# Substitutions in a minibinder against a bacterial ferritin-like diiron domain protein

The binder covers a largely helical surface on its target, a bacterial ferritin-like diiron domain-containing protein. Aliphatic side chains form a hydrophobic patch there, bordered by glutamates and other polar residues and by a loop near the C terminus. All structures and binding changes described here come from computational prediction, not from measurement.

Target sequence: MTRFISRTEAIEKLNALLAEELEAAIRYLHLSSMVQGIDRLIVQKVLQENHDETIEHAQQVSEKILQLGGNPTPRIQLDLDGRRYSGPQAIAEALIFEQAALDGYRDLLDHVDGSGDVVLEEFARQQVAVESEHVAQLQMLLVEAPVGDQ

Starting binder, 76 residues: SEAEEEAEVARLKAALIPLLRGMIAYVKAVAGDKSENVQFLREILDNVITYKHTSGQVRLIRRSVNVLFNRWARRQ

Predicted structure:
Amino acid sequence: MTRFISRTEAIEKLNALLAEELEAAIRYLHLSSMVQGIDRLIVQKVLQENHDETIEHAQQVSEKILQLGGNPTPRIQLDLDGRRYSGPQAIAEALIFEQAALDGYRDLLDHVDGSGDVVLEEFARQQVAVESEHVAQLQMLLVEAPVGDQ
Amino acid sequence: SEAEEEAEVARLKAALIPLLRGMIAYVKAVAGDKSENVQFLREILDNVITYKHTSGQVRLIRRSVNVLFNRWARRQ
Repeated sequence: MTRFISRTEAIEKLNALLAEELEAAIRYLHLSSMVQGIDRLIVQKVLQENHDETIEHAQQVSEKILQLGGNPTPRIQLDLDGRRYSGPQAIAEALIFEQAALDGYRDLLDHVDGSGDVVLEEFARQQVAVESEHVAQLQMLLVEAPVGDQ
Repeated sequence: SEAEEEAEVARLKAALIPLLRGMIAYVKAVAGDKSENVQFLREILDNVITYKHTSGQVRLIRRSVNVLFNRWARRQ
């Protein structure tokens, strides 16, 4: 059973998530630059739009931390390689860090859902829903057949 | 086989090209002929017509353009 956390502990988790969002934005920019192949144009557009949404998410997390009485203090750690990506490879890389973000927001929700802290509960639920949609969209782009998931 | 792949690509493009043209007409009517999204869709249409693709690439284009179009429609 998942124990509830304090607002201070939630702010710590939100700062970790903020760091992940900022890192993801930079990873999207990098992947967009490194994608190659005949399908690069369409894949670049998807990655660029996901970059823009990720920046918006980072701003929302920063504002939530401030609203809870904390300070946005993310610790960024990035290691970008010089690898080239096909369209599907770039999407698969994006899926990895988007799934990590979803897992992080689910973890936050698990620790605050039912706590009575309506502000945190609603925010965590909203972020899970948004990140779930992003993961699902990336998964759909990787499907090779007309029927559902593979 | 190569013949089966070529037939599948032709089938996928035969469906995708009218879809792209419909999307272009819609976005042009809503946002104008010079909108960035109209210009982007025209580039995609030209790519689909001009270049050789695998069936996987055509499916990726169709799925990607659907995701983008749905996002743009929600922004209305």

In the starting complex, binder helix 2 and the loop after it lie over target I38, L41, I42 and K45. Binder helix 3 extends from target P88, I91 and L141 to the acidic target residues E49, E53 and E133. Below, residues belong to the binder unless identified as the target's. Each mutant is made from and compared with the reference, the best design up to that point, which is initially the starting binder.

## 1. N37A, E43D and L68A

In helix 2, N37 and E43 graze target K45 and L41, respectively, while L68 in helix 3 rests against target K45, V46 and E49. With all three replaced, predicted binding is far weaker. The mutant cannot be placed reliably on the target. Loss of the leucine's packing is a plausible cause, although its effect is not separated from those of the other substitutions.

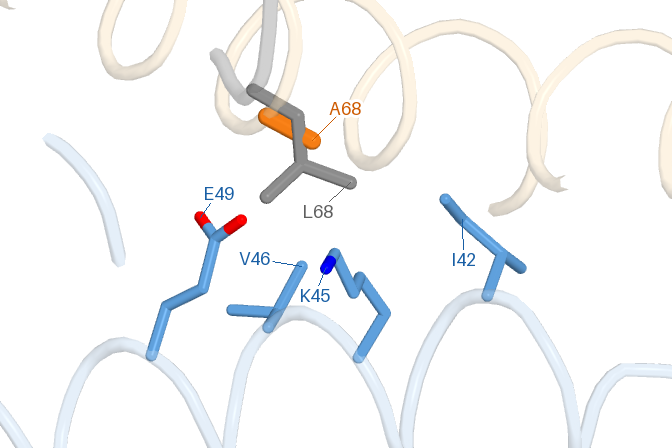
L68A beside target I42, K45, V46 and E49, with the old side chain in gray, the new one in orange and target residues in blue. The close-ups each come from a single predicted structure, whose polar contacts are dashed; the text follows the consensus of the predictions, so the two can differ.

## 2. R62H

R62, in helix 3, has no consistent contact with the target. Histidine leaves predicted binding essentially unchanged. It finds no partner either, which suggests that the position contributes little in this background.

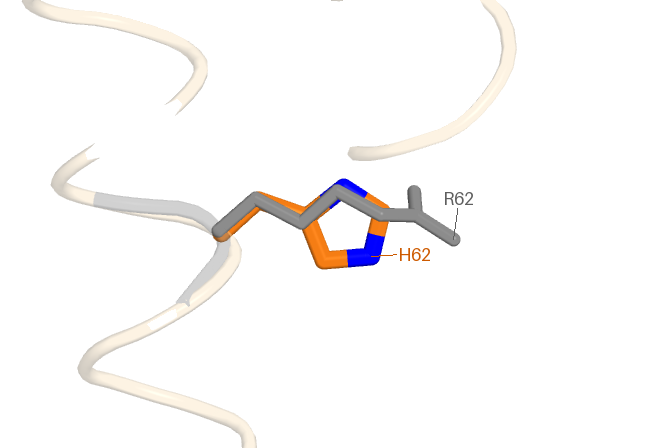
R62H, with no target residue near enough to be drawn.

## 3. R74D

Near the end of helix 3, R74 forms a salt bridge with target E133. Predicted binding is weaker with aspartate. No dependable arrangement of the complex emerges, but the likely explanation is electrostatic: reversing the charge removes an ion pair and would bring a carboxylate toward an acidic surface.

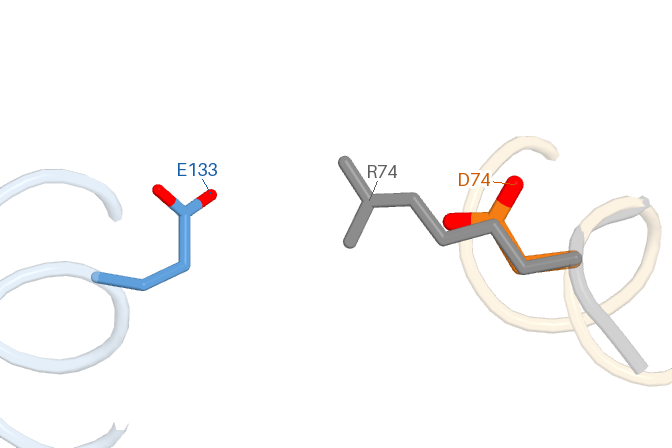
R74D with target E133.

## 4. F40Y, E43I and Q57L

F40 in helix 2 covers target L41, I42 and K45, E43 brushes target L41, and Q57 in helix 3 lies against target I38. The combination makes predicted binding much weaker. The binding geometry is too uncertain to assign new contacts. Burying a tyrosine hydroxyl against aliphatic side chains could be costly, but any of the three substitutions may contribute.

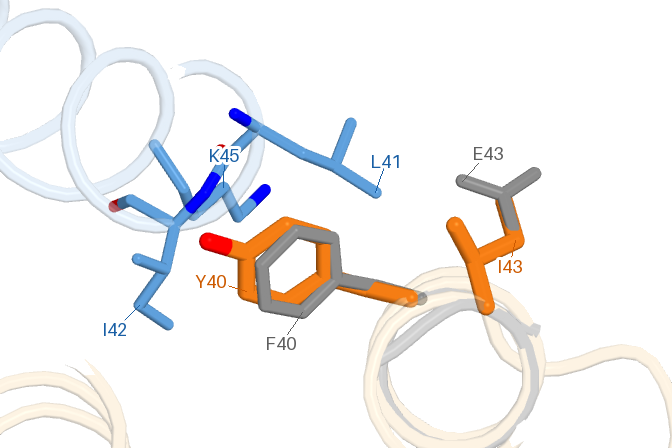
F40Y and E43I, superimposed on the reference pose, with target L41, I42 and K45.

## 5. R71A

From helix 3, R71 forms salt bridges with target E49 and E53 and hydrogen bonds with target N50 and Q137. Truncation to alanine weakens predicted binding. A71 makes no persistent contact, presumably because a methyl group has neither the reach nor the charge and hydrogen-bond donors to engage this polar cluster.

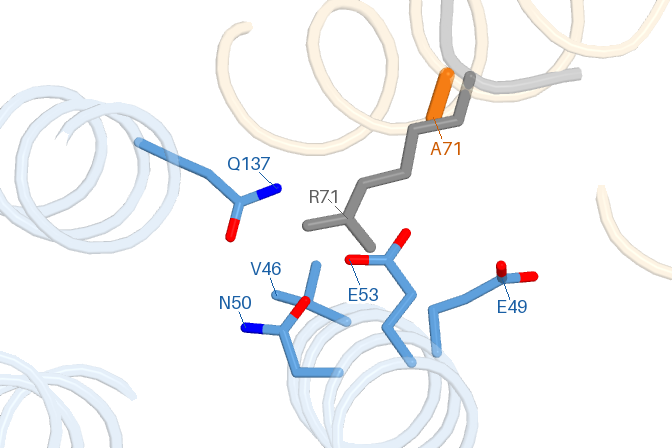
R71A among target V46, E49, N50, E53 and Q137.

## 6. R59H

R59 lies early in helix 3 and has no regular partner on the target. The histidine mutant is predicted to bind about as well as the reference. Its ring rests on target A145 in the C-terminal loop, a peripheral contact that apparently adds little.

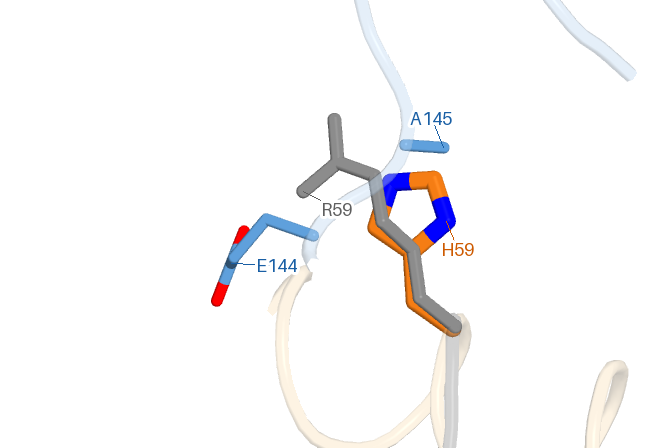
R59H near target E144 and A145.

## 7. R59I

The same unengaged arginine in helix 3 is replaced by isoleucine. Again, predicted binding stays about level. I59 only skims target A145, and the two mutants together suggest that this position tolerates quite different side chains.

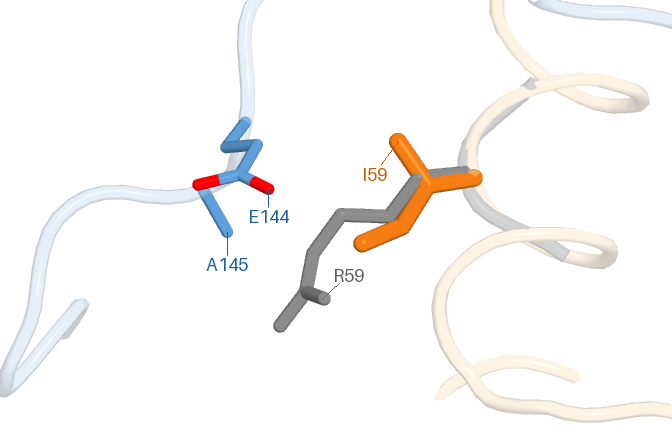
R59I near target E144 and A145.

## 8. E43Q

E43 in helix 2 makes marginal contact with target L41. Exchanging its carboxylate for an amide has no appreciable effect on predicted binding. Q43 has no lasting contact with the target, so neither the charge nor the light touch seems important.

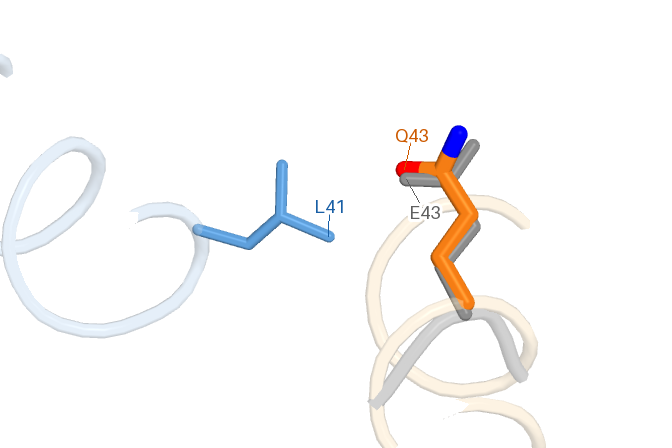
E43Q with target L41.

## 9. L60Y

L60 in helix 3 nestles among target D39, P88, I91 and L141, where separate segments of the target chain meet. Tyrosine gives far weaker predicted binding. The complex can no longer be modelled with confidence. A site suited to leucine probably has too little room for the larger, rigid ring and its polar hydroxyl.

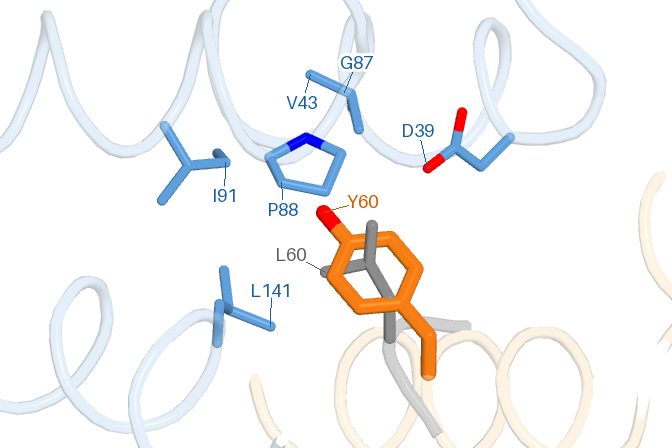
L60Y among target D39, V43, G87, P88, I91 and L141.

## 10. G56Q

G56, toward the beginning of helix 3, does not consistently touch the target. With glutamine, predicted binding is much the same, and the starting binder remains the reference. Q56 lies against target E144 and hydrogen-bonds to it. Such a bond may only repay the cost of displacing water and ordering a flexible side chain.

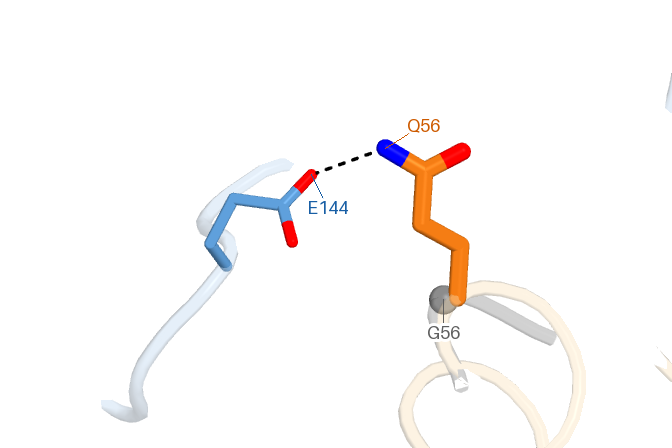
G56Q with target E144.

## 11. V67L

V67 in helix 3 only just reaches target Q137 and L141. Predicted binding is stronger with leucine, and this mutant becomes the reference. L67 sits firmly against both target residues, and R59 gains contact with target A145. The longer side chain probably fills space that valine leaves open, and leucine's greater helix propensity may also help.

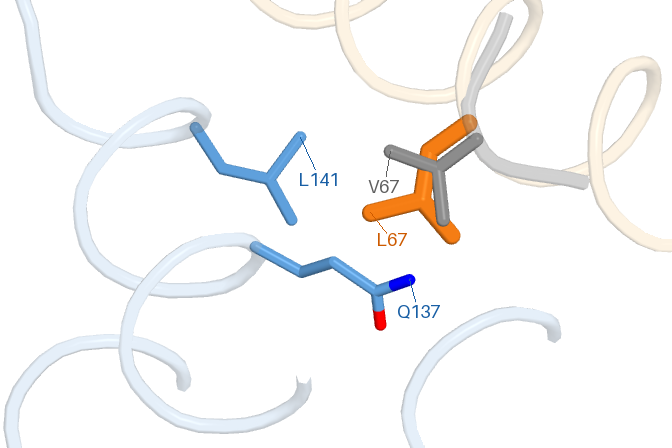
V67L with target Q137 and L141.

## 12. V65A

V65, also in helix 3, lightly contacts target I42. Alanine strengthens predicted binding and is carried forward with V67L. The contact at position 65 remains slight, but its neighbours adjust: I61 now meets target D39 and I42, and L68 also reaches target I42. Meanwhile, Q57 loses contact with target I38, R59 leaves target A145, and W72 loses its hydrogen bond to target E49. A smaller, helix-favoring residue may let helix 3 settle better around target I42.

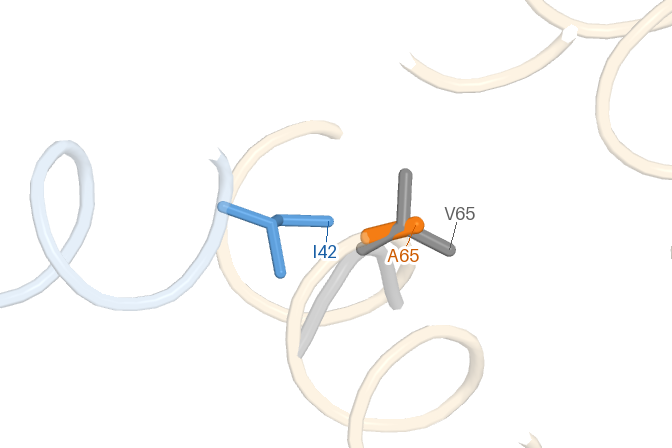
V65A with target I42.

## 13. Y26A

Y26 belongs to helix 1 and makes no sustained contact with the target. The alanine mutant has stronger predicted binding and becomes the reference, retaining V65A and V67L. A26 does not engage the target either, so the contacts do not explain the gain. An indirect effect on the binder's fold is possible.

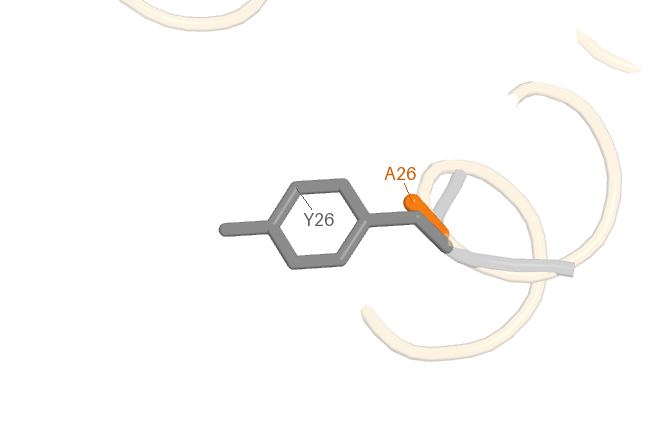
Y26A, with no target residue within drawing distance.

## 14. E43Q

This substitution recurs in the current reference, where E43 in helix 2 rests more fully against target L41. Predicted binding is once more about the same, and the substitution is not kept. Q43 gives up the contact, which therefore appears dispensable in both backgrounds.

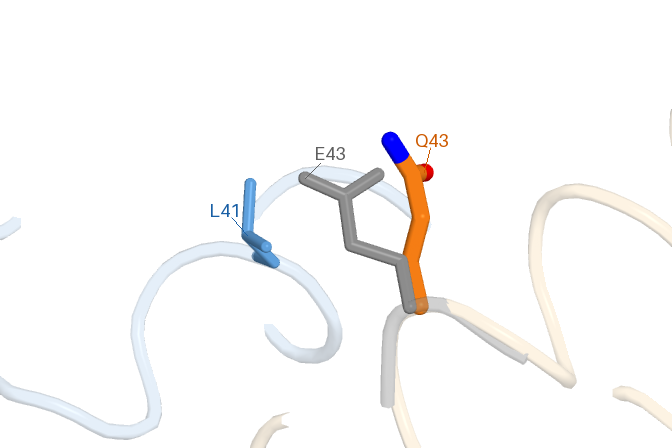
E43Q in the later background, with target L41.

## 15. I44L, R71N and R74K

I44 in helix 2 contacts target L41 and I42. In helix 3, R71 pairs with target E49 and hydrogen-bonds to target N50 and Q137, while R74 pairs with target E133. The triple mutant shows weaker predicted binding.

L44 preserves the hydrophobic contacts and K74 the salt bridge, but N71 retains only a glancing contact with target Q137. Elsewhere, L60 parts from target G87, and I61 from target D39 and I42. Shortening residue 71 is the likeliest cause, in agreement with R71A, although this mutant does not isolate it.

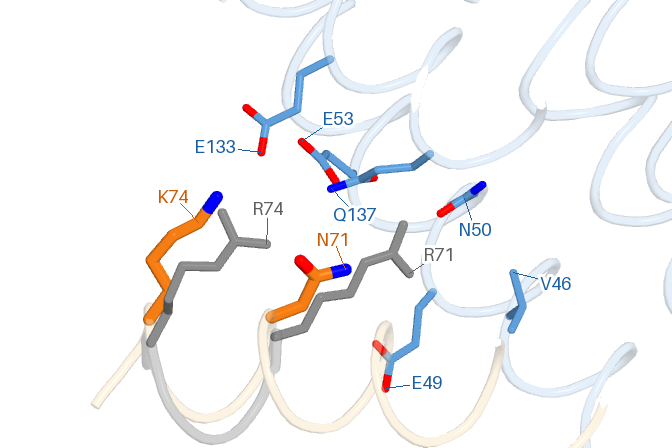
R71N and R74K with target V46, E49, N50, E53, E133 and Q137.

## 16. I44E, I61H and R74I

I44 in helix 2 sits on target L41 and I42. In helix 3, I61 touches target D39 and I42, and R74 makes its salt bridge with target E133. Predicted binding becomes far weaker.

The binder shifts position, leaving E44 and H61 without stable contacts, while I74 meets target S33 and forms a backbone hydrogen bond with target R84. Also lost are the hydrogen bond from N47 to the backbone of target I38, the contact of L60 with target I91, and the salt bridge from R75 to target E49. Placing polar groups over the hydrophobic patch while removing an ion pair probably undermines the original binding mode, but the individual effects cannot be separated.

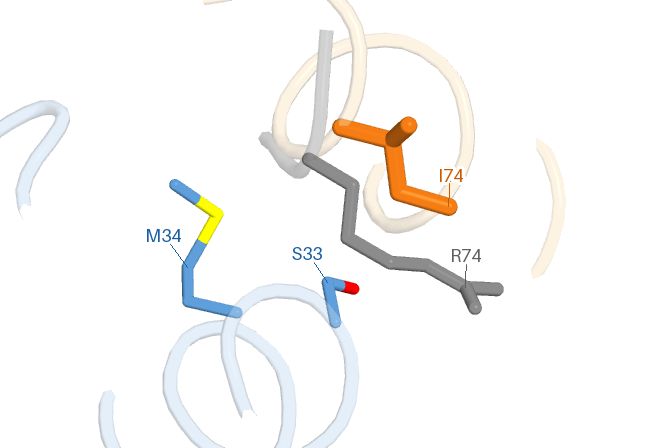
R74I with target S33 and M34, with the reference binder superimposed on the mutant's pose.

## 17. H53W, L67S and L68K

H53, in the loop between helices 2 and 3, leans on target I38. In helix 3, L67 contacts target V46, Q137 and L141, and L68 contacts target I42, K45, V46 and E49. This mutant is predicted to bind much more weakly, so mutant 13 remains the reference. No trustworthy model of the new contacts is obtained. Replacing adjacent leucines with a small polar residue and a charged one plausibly disrupts the helix's hydrophobic face, though the bulky tryptophan may share responsibility.

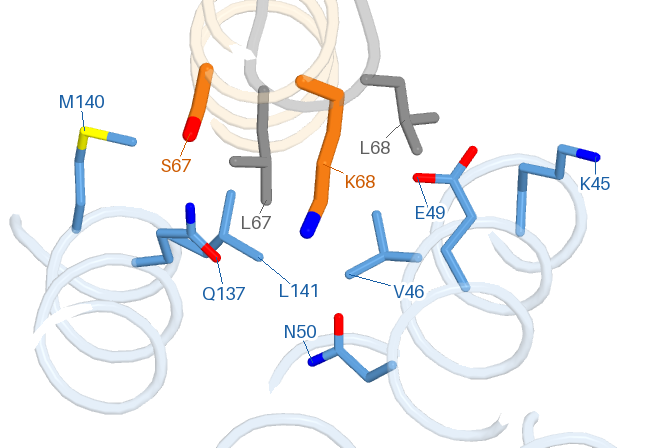
L67S and L68K, overlaid on the reference pose, with target K45, V46, E49, N50, Q137, M140 and L141.

## 18. L12D, A31E and R62H

L12 and A31 in helix 1 and R62 in helix 3 all lack regular contact with the target. Predicted binding is stronger, and all three substitutions enter the reference.

D12 and E31 remain outside the interface, whereas H62 lies against target V147. The unchanged R59 now hydrogen-bonds to the backbone of target E144 and contacts target P146 and V147. Closer engagement of this target loop may account for the gain. R62H alone makes no clear difference in mutant 2, however, so the benefit could depend on the helix 1 substitutions, the altered background or both.

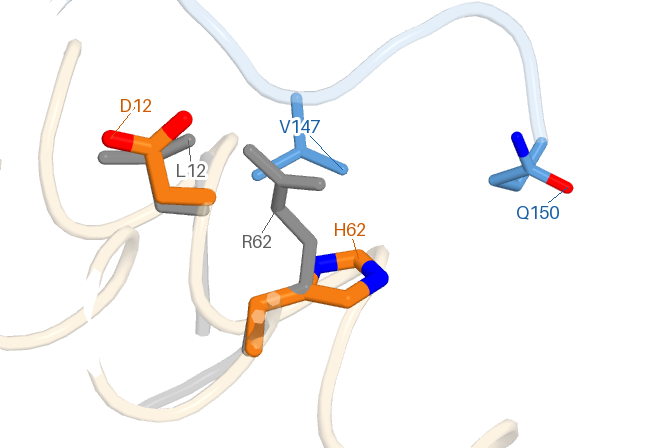
R62H and L12D with target V147 and Q150.

## The final design and the requirements of the target

Mutant 18 is the best design overall, with far stronger predicted binding than the starting binder. It carries L12D, Y26A, A31E, R62H, V65A and V67L.

Final sequence: SEAEEEAEVARDKAALIPLLRGMIAAVKAVEGDKSENVQFLREILDNVITYKHTSGQVRLIHRSANLLFNRWARRQ

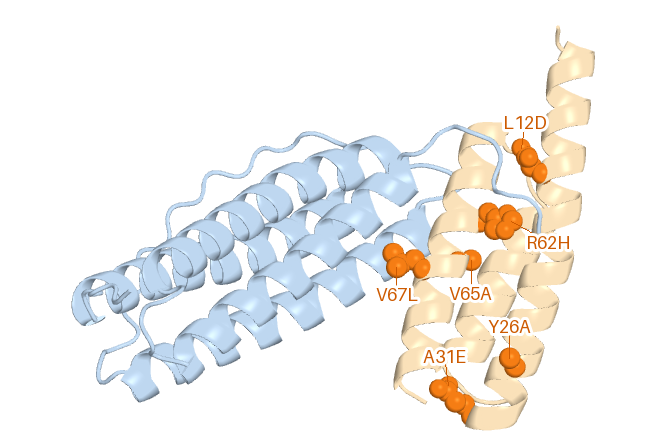
The whole final complex, with the target in pale blue, the binder in pale orange and side chains that differ from the start as orange spheres.

The predictions favor a closely fitted hydrophobic face. F40 and I44 cover target L41 and I42, I61 and L68 also gather around target I42, and L60 and L67 meet target L141. Single substitutions support leucine over tyrosine at position 60, leucine over valine at 67, and the smaller alanine at neighbouring position 65. The case for nonpolar residues at 40, 44, 61 and 68 is less direct, resting on contacts and combined substitutions.

At the acidic border, the predictions favor long, positively charged side chains: R71 for target E49, N50 and Q137, and R74 for target E133, where lysine can also form the salt bridge. R75 pairs with target E49, and N47, Y51, H53 and Q57 surround target I38, although none of these is varied alone. Contact with the target's C-terminal loop through R59, H62 and R63 may help, but single substitutions at 56, 59 and 62 change little, as does glutamine at 43. Helix 1 can influence predicted binding without touching the target.

The changes to avoid, by these predictions, are a bulky ring at position 60, a short side chain at 71, a negative charge at 74 and, probably, polar or charged residues within the hydrophobic face.